# Designing a nanobody against cold-shock protein

Target, cold-shock protein: METGTVKWFSPAEGYGFVEPDNGEDDVFLHHSEVPDEDLEEGDRLEFEVEETEKGLNATNIQPITGQPEW

Starting nanobody, numbered sequentially along the chain: QLQLVESGGGLVQAGGSLRLSCTASGSVSYMGWFRQGPGKEREFVASIEWSRGYTYYADSVKGRFTISRDNAKNTLYLQMNSLKSEDTAVYYCAALVRTPGGTLERHWGKGTRVTVSS

Predicted complex (target, then binder):
């Protein structure tokens, strides 16, 4: 599992990128890997990285600070 | 006024399972479960963001408890497996509702008692 910050996400295009905290290359985000397409620049994510022929893809995506205080 | 009605509590042997339910009378932004054991403060168990379905768990219940929802019934569930004596508590349904002023208002149910015997 890695952590990172959403660099950008386009609901219209259905994809975006997350910048990993460890300094590795940006990782591709596809709308199919999240419950909806609500990601925004600056969102903090936990994810796994899958290497494909097109590059690095994020999988098992979870928000790090997704809930408000109760 | 939002109403939360819990059910499903009871007495269960250690290692057993129970499923809690909570029905909300109106729209919610989040729903979740908290619990209060004997002589303890109320603690977070699990929650779900209603619109997107993202789930959150306390470390003590990960892998054993599963929170879920049924949008059509406006109902929250907590499936509790591999129950231990330390899970004995009153379990409270909770919800966060966005007010017209834009803040989140917290609502509590009355609670449902879960007793795990050895």
């Amino acid at each position: 599992m890695e952590t990172g910050t959403v660099k950008w996400f386009s609901p219209a295009e259905g994809y975006g990128f997350v910048e990993p905290d460890n300094g590795e290359d940006d990782v591709f985000l596809h709308h199919s890997e999240v419950p909806d397409e609500d990601l925004e620049e600056g969102d903090r994510l936990e994810f796994e990285v899958e290497e494909t022929e097109k590059g690095l893809n994020a999988t098992n995506i979870q928000p790090i600070t997704g809930q408000p205080e109760w | 006024q939002l109403q939360l009605v819990e059910s499903g509590g009871g007495l269960v042997q250690a290692g057993g399972s129970l499923r809690l339910s909570c029905t909300a009378s109106g729209s919610v932004s989040y729903m979740g479960w908290f619990r209060q054991g004997p002589g303890k403060e109320r603690e977070f168990v699990a929650s779900i963001e209603w619109s997107r379905g993202y789930t959150y768990y306390a470390d003590s219940v990960k892998g054993r408890f599963t929170i879920s929802r049924d949008n059509a019934k406006n109902t929250l569930y907590l499936q509790m497996n591999s129950l231990k004596s330390e899970d004995t508590a009153v379990y409270y349904c909770a919800a966060l509702v966005r007010t017209p002023g834009g803040t989140l208002e917290r609502h509590w149910g009355k609670g449902t008692r879960v007793t795990v015997s050895s």

All structures and binding outcomes here are computed predictions, not laboratory measurements.

## The nanobody's loops

Trial 1. Neither R98 nor G101 of the nanobody holds a lasting contact with the target. What do R98->L and G101->S do together?

Result: Predicted binding is about the same, so the starting design remains the parent sequence, on which new mutations are made. The variant cannot be placed reliably on the target, leaving no contacts to interpret.

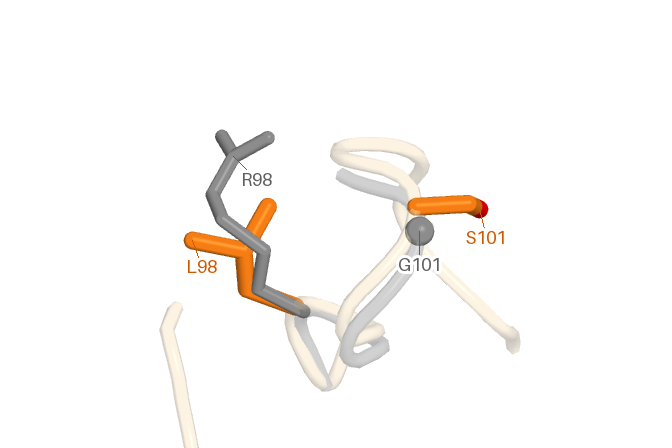
R98->L and G101->S on the earlier pose, with old side chains gray and new ones orange; target residues, blue in other close-ups, are too distant to draw. Throughout, dashed lines are the polar contacts of just the one model drawn; the text follows the consensus of the predictions, so the two can differ.

Trial 2. Nanobody S29 also lacks a regular partner on the target. What follows from S29->I?

Result: The variant performs about as well as the parent sequence in silico and is not kept. I29 rests against target E41, nanobody Y30 and R98 gain hydrogen bonds to the backbones of target G42 and V6 respectively, and nanobody R52 forms a salt bridge with target E40. Extra contacts need not mean a predicted gain.

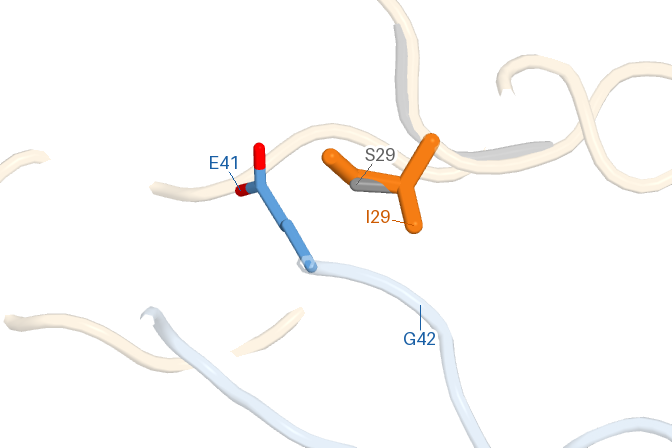
S29->I beside target E41 and G42, with the old nanobody overlaid on the new pose.

Trial 3. What if S29->I is paired with R98->F, again replacing residues without stable target contacts?

Result: The pair is predicted to bind far more tightly, and both mutations enter the parent sequence. I29 meets target E41, while F98 lies across target T5, V6, K7, E19 and E41. New hydrogen bonds join nanobody Y30 and Y56 to the backbones of target G42 and G66 respectively, and the nanobody L104 backbone to target E19.

Since S29->I alone changed little, F98 appears decisive, at least alongside I29. Its flat ring probably covers the nonpolar parts of these strand residues better than arginine or leucine can.

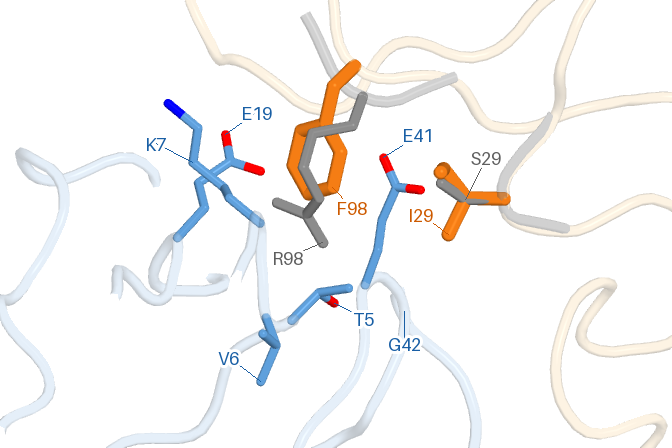
R98->F and S29->I on the new pose, among target T5, V6, K7, E19, E41 and G42.

Trial 4. Nanobody S51 forms a hydrogen bond with target E40. How does S51->T fare?

Result: It brings a predicted gain, and T51 is carried forward. The hydrogen bond gives way to packing against target E40, and nanobody F98 loses touch with target E41. Threonine's extra methyl group may improve the local fit, though the contacts do not clearly explain the gain.

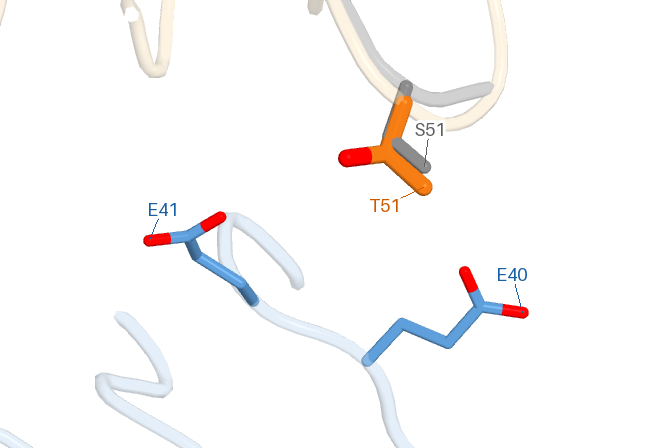
S51->T next to target E40 and E41.

## Around the target's C-terminal tail

Trial 5. Nanobody Y56 lies against target G66 and Q67 and hydrogen-bonds to the G66 backbone. What does Y56->R do?

Result: It is predicted to weaken binding greatly, so Y56 stays. R56 reaches only target Q67, while nanobody F44 loses target Q67 and nanobody F98 loses target V6. A flexible, charged side chain probably supports this stretch of tail less well than a tyrosine.

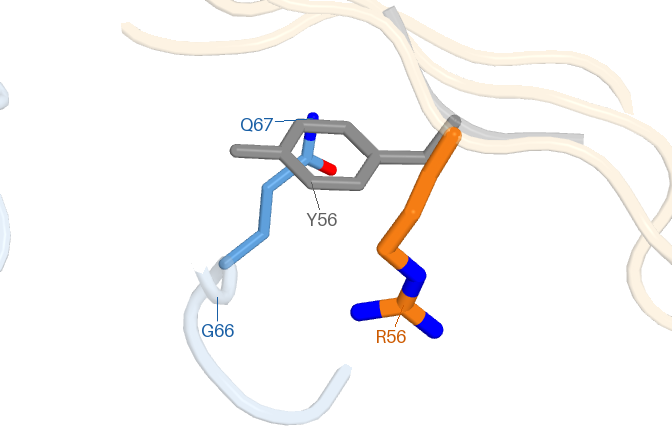
Y56->R with target G66 and Q67.

Trial 6. Nanobody L96 nestles against target P68 and W70. What is the effect of L96->F?

Result: The predicted loss is large, and L96 is retained. No dependable binding pose emerges. Phenylalanine is also hydrophobic, but its rigid ring may not fit the space beside the target's proline and tryptophan.

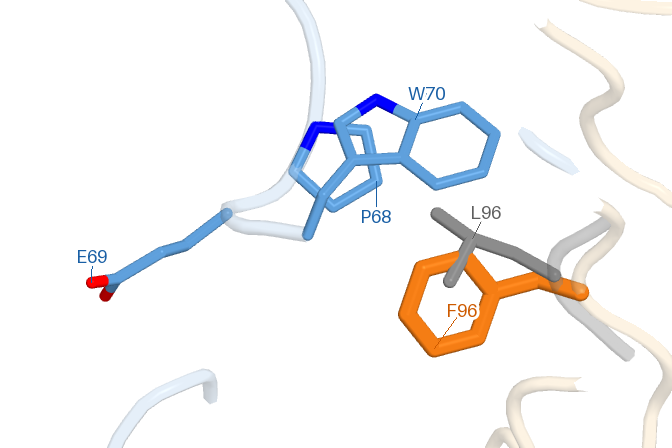
L96->F on the earlier pose, near target P68, E69 and W70.

Trial 7. Nanobody L104 touches target P68, and its backbone hydrogen-bonds to target E19. What happens with L104->N?

Result: This variant is predicted to bind much more weakly and is dropped. N104 only grazes target T5, E19, D21 and P68, and nanobody F98 trades target V6 for E41. Leucine's nonpolar contact with proline may hold the loop in place, which would explain why a side-chain change costs a backbone hydrogen bond.

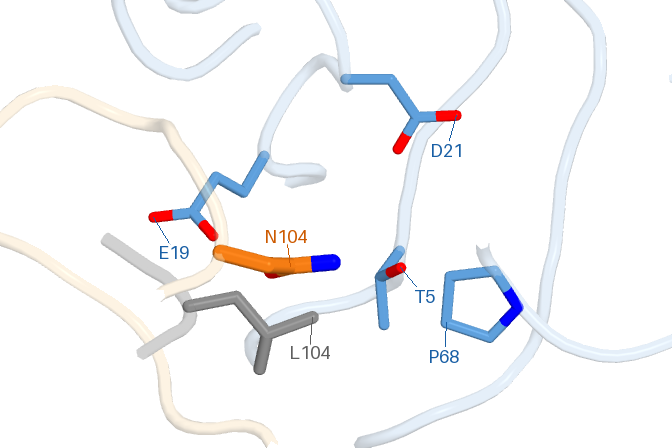
L104->N among target T5, E19, D21 and P68.

Trial 8. Nanobody Y56 engages target G66 and Q67, and nanobody L96 engages target P68 and W70. How do Y56->M and L96->T perform together?

Result: They underperform badly in silico, and neither is kept. The modelled placement is uncertain. Methionine lacks tyrosine's hydroxyl and threonine offers less nonpolar surface than leucine, so either mutation, or both, could be responsible.

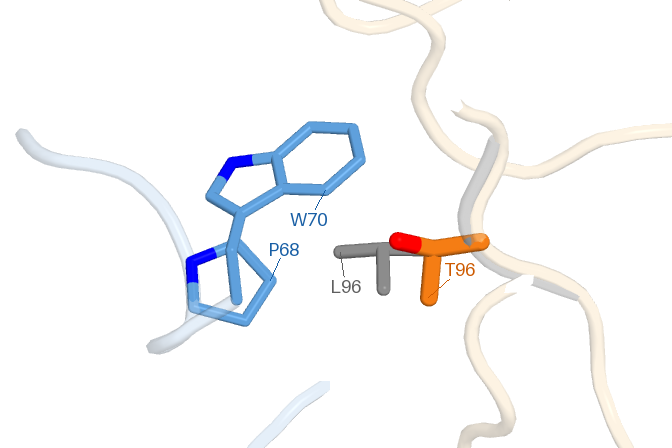
L96->T on the earlier pose, beside target P68 and W70.

## Across the strands, acidic loop and tail

Trial 9. Nanobody I29 contacts target E41, and nanobody F98 covers target T5, V6, K7 and E19. What if I29->S and F98->R restore the starting residues while T51 remains?

Result: The reversal is predicted to bind far worse and is discarded. It yields no trustworthy pose. The outcome fits the role inferred for F98 in trial 3, although this trial does not separate the two positions.

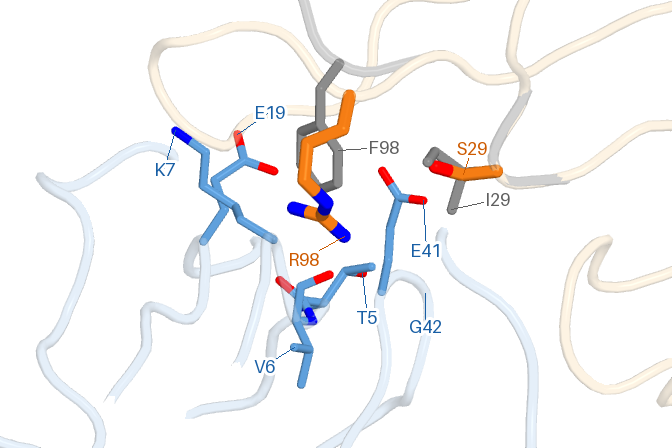
F98->R and I29->S on the earlier pose, with target T5, V6, K7, E19, E41 and G42.

Trial 10. Nanobody L104 sits against target P68, with its backbone bonded to target E19. What does L104->F change?

Result: Predicted binding weakens sharply, so L104 stays. The complex is too uncertain to read contacts from. With both polar asparagine and bulky phenylalanine disfavored, this position seems to need leucine's size and shape as well as its nonpolar character.

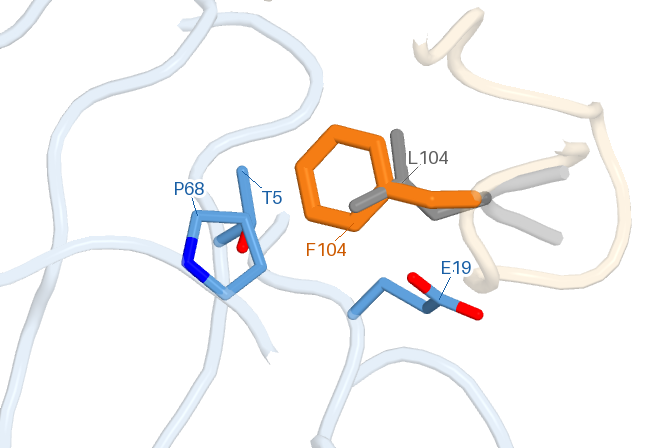
L104->F on the earlier pose, near target T5, E19 and P68.

Trial 11. Nanobody G32 just brushes target W70. Nanobody R52 forms salt bridges with target D38, E40 and D43 and a hydrogen bond to the D38 backbone. What comes of G32->W with R52->K?

Result: A large predicted loss rules out the pair, and no reliable pose is found. Tryptophan may be too big for a glycine site, and lysine may not span several acidic groups as arginine's broad guanidinium group does. These effects cannot be told apart here.

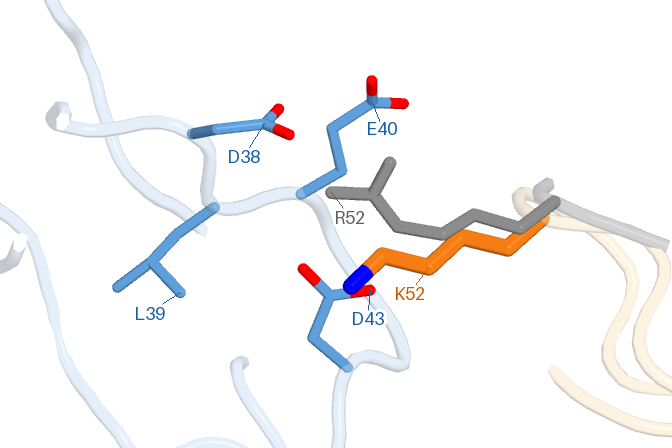
R52->K on the earlier pose, facing target D38, L39, E40 and D43.

Trial 12. The ring of nanobody F98 rests on target T5, V6, K7 and E19. How does F98->L compare?

Result: Leucine is predicted to bind much more weakly, so F98 remains. Although the variant has no well-defined pose, the outcome suggests that hydrophobicity is not enough and that these strands favor a broad, flat ring.

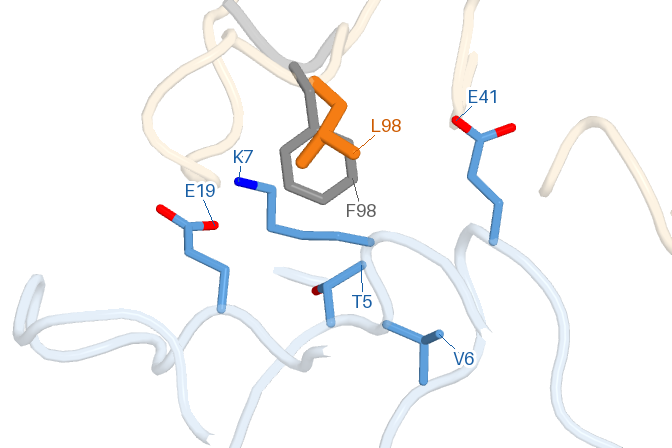
F98->L on the earlier pose, over target T5, V6, K7, E19 and E41.

Trial 13. Nanobody L96 adjoins target P68 and W70. What is the outcome of L96->W?

Result: The variant heavily underperforms the parent sequence in silico and is set aside. Its position on the target is unresolved. As with phenylalanine, a large ring plausibly crowds the tail.

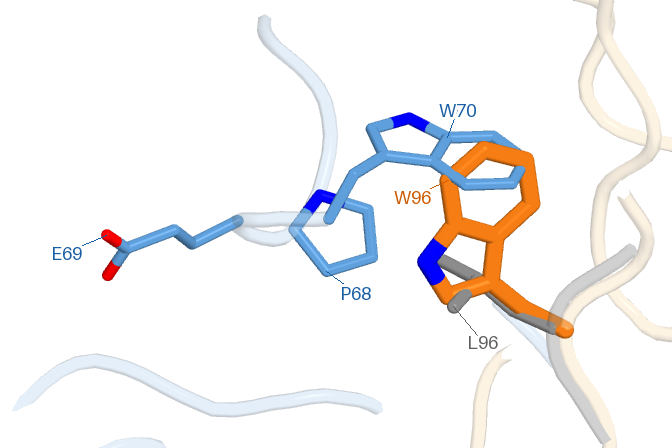
L96->W on the earlier pose, beside target P68, E69 and W70.

Trial 14. Nanobody L96 meets target P68 and W70, while nanobody F98 meets target T5, V6, K7 and E19. What do L96->K and F98->L do in combination?

Result: They are predicted to weaken binding severely, and the parent sequence is unchanged. No credible pose results. A charge between nonpolar rings could be costly, but F98->L already caused a large predicted loss alone, so lysine's share is unknown.

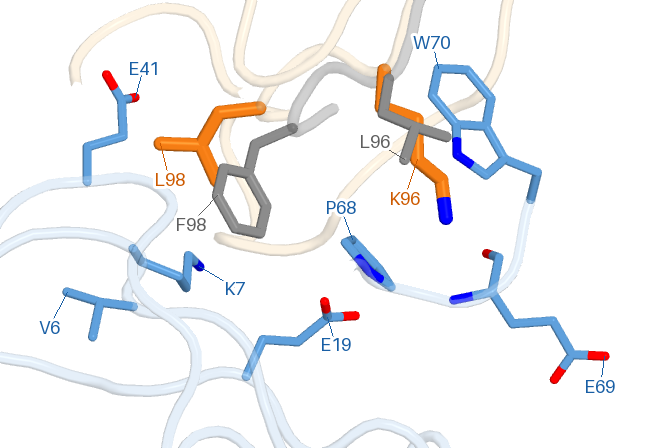
F98->L and L96->K on the earlier pose, with target V6, K7, E19, E41, P68, E69 and W70.

## The nanobody's second binding loop and its neighbors

Trial 15. Nanobody Y56 leans on target G66 and Q67 and bonds to the G66 backbone. How does Y56->S fare?

Result: It is predicted to bind worse and is not adopted, though the loss is smaller than with arginine. S56 only skims target Q67. Nanobody Y30 and F98 gain contact with target G42 and E41 respectively, while nanobody T51 leaves target E40. Serine keeps a hydroxyl but is probably too short to bring it to the tail's backbone.

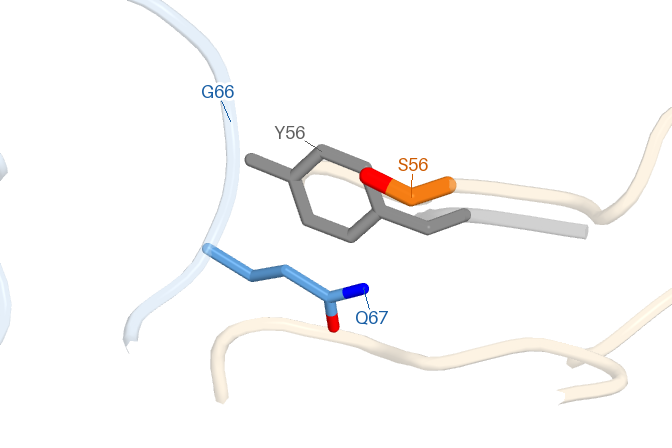
Y56->S near target G66 and Q67.

Trial 16. Nanobody R52 pairs its positive charge with target D38, E40 and D43. What follows from R52->H?

Result: The predicted loss is large, and R52 is kept. H52 makes only faint contact with target E40 and D43. Nanobody Y30 and Y56 lose their hydrogen bonds to the target backbone and nanobody T51 loses target E40, although nanobody F98 regains target E41. Shorter and mostly uncharged, histidine likely cannot anchor the acidic patch.

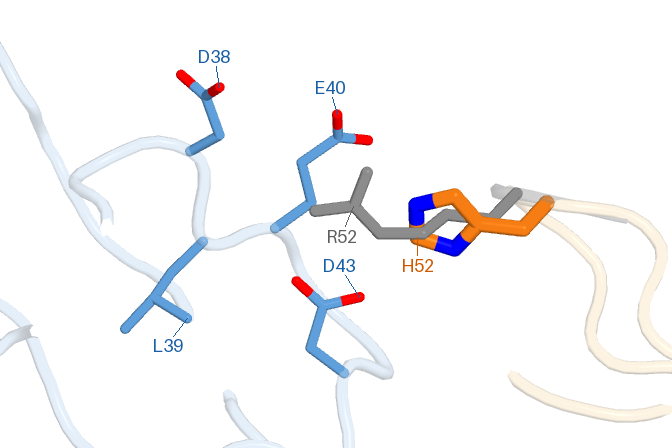
R52->H facing target D38, L39, E40 and D43.

Trial 17. Nanobody E49 is in marginal contact with target E41 and G42. What does E49->L do?

Result: It is predicted to strengthen binding, and L49 joins the parent sequence. Both L49 and nanobody Y30 now press against target G42, and nanobody L104 reaches target T5, while nanobody T51 loses target E40. Leucine probably helps by covering the exposed glycine and removing a negative charge beside an acidic surface.

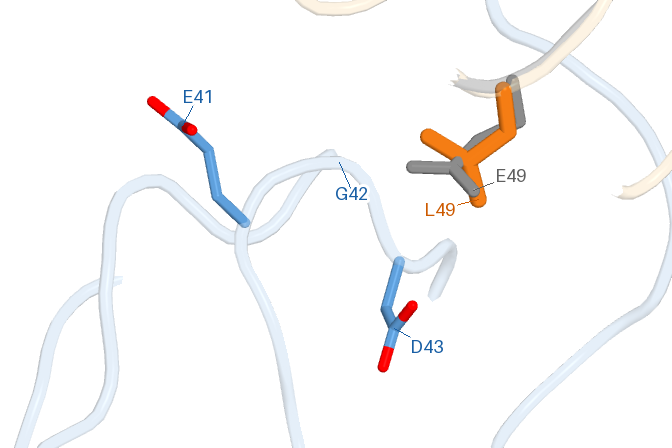
E49->L beside target E41, G42 and D43.

Trial 18. Nanobody Y30 hydrogen-bonds to the target G42 backbone and contacts target G42, Q67, P68 and W70. Nanobody Y56 bonds to the target G66 backbone and contacts G66 and Q67. What happens with Y30->D and Y56->F?

Result: The variant is predicted to bind far more weakly and is not carried forward. Its pose cannot be trusted. Aspartate replaces a ring with a negative charge near acidic target residues, and phenylalanine lacks tyrosine's hydroxyl. Either mutation could contribute.

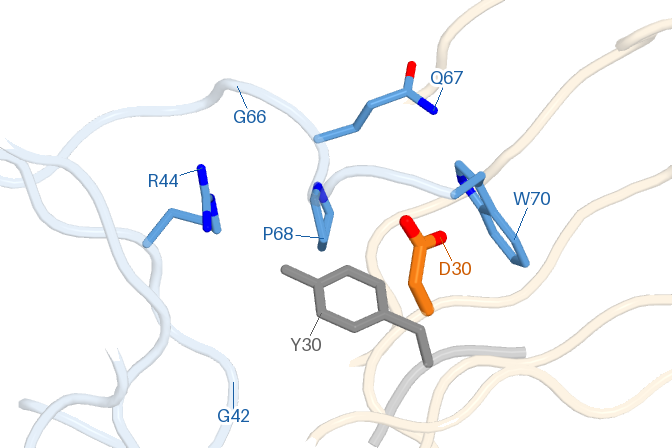
Y30->D among target G42, R44, G66, Q67, P68 and W70.

## The whole interface

The best design carries S29->I, E49->L, S51->T and R98->F. It is predicted to bind far more tightly than the starting nanobody, and its interface is modelled with confidence.

Final sequence: QLQLVESGGGLVQAGGSLRLSCTASGSVIYMGWFRQGPGKEREFVASILWTRGYTYYADSVKGRFTISRDNAKNTLYLQMNSLKSEDTAVYYCAALVFTPGGTLERHWGKGTRVTVSS

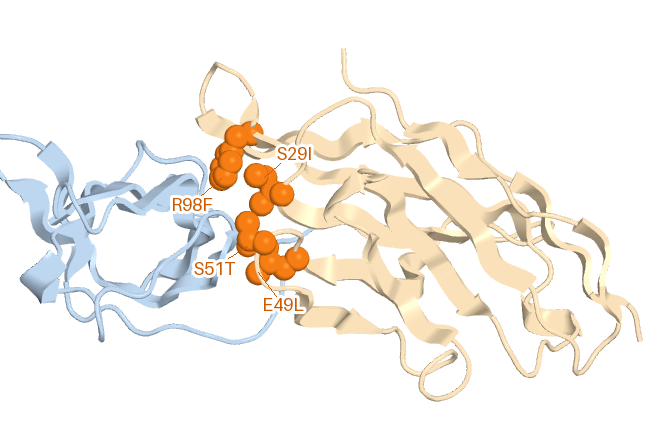
The final complex, with the target pale blue, the nanobody pale orange and the side chains that differ from the start as orange spheres.

The predictions favor a binder that holds the target's strands, acidic patch and tail together. On the strands, they favor phenylalanine at nanobody position 98, over target T5, V6, K7 and E19, with leucine at 104 linking this surface to target P68. At the acidic patch, they favor arginine at nanobody position 52 for target D38, E40 and D43, with the uncharged nanobody I29, L49 and T51 against target E41 and G42.

Along the tail, they favor tyrosines at nanobody positions 30 and 56, which combine ring packing with hydrogen bonds to the target backbone, and leucine at 96 beside target P68 and W70. Nanobody F34, F44, S47, A94 and R106 also line the tail but are untested.

In the nanobody, the predictions argue against aromatic rings at 96, asparagine or phenylalanine at 104, leucine or arginine at 98, serine or arginine at 56, histidine at 52, and a glutamate at 49 facing the acidic surface.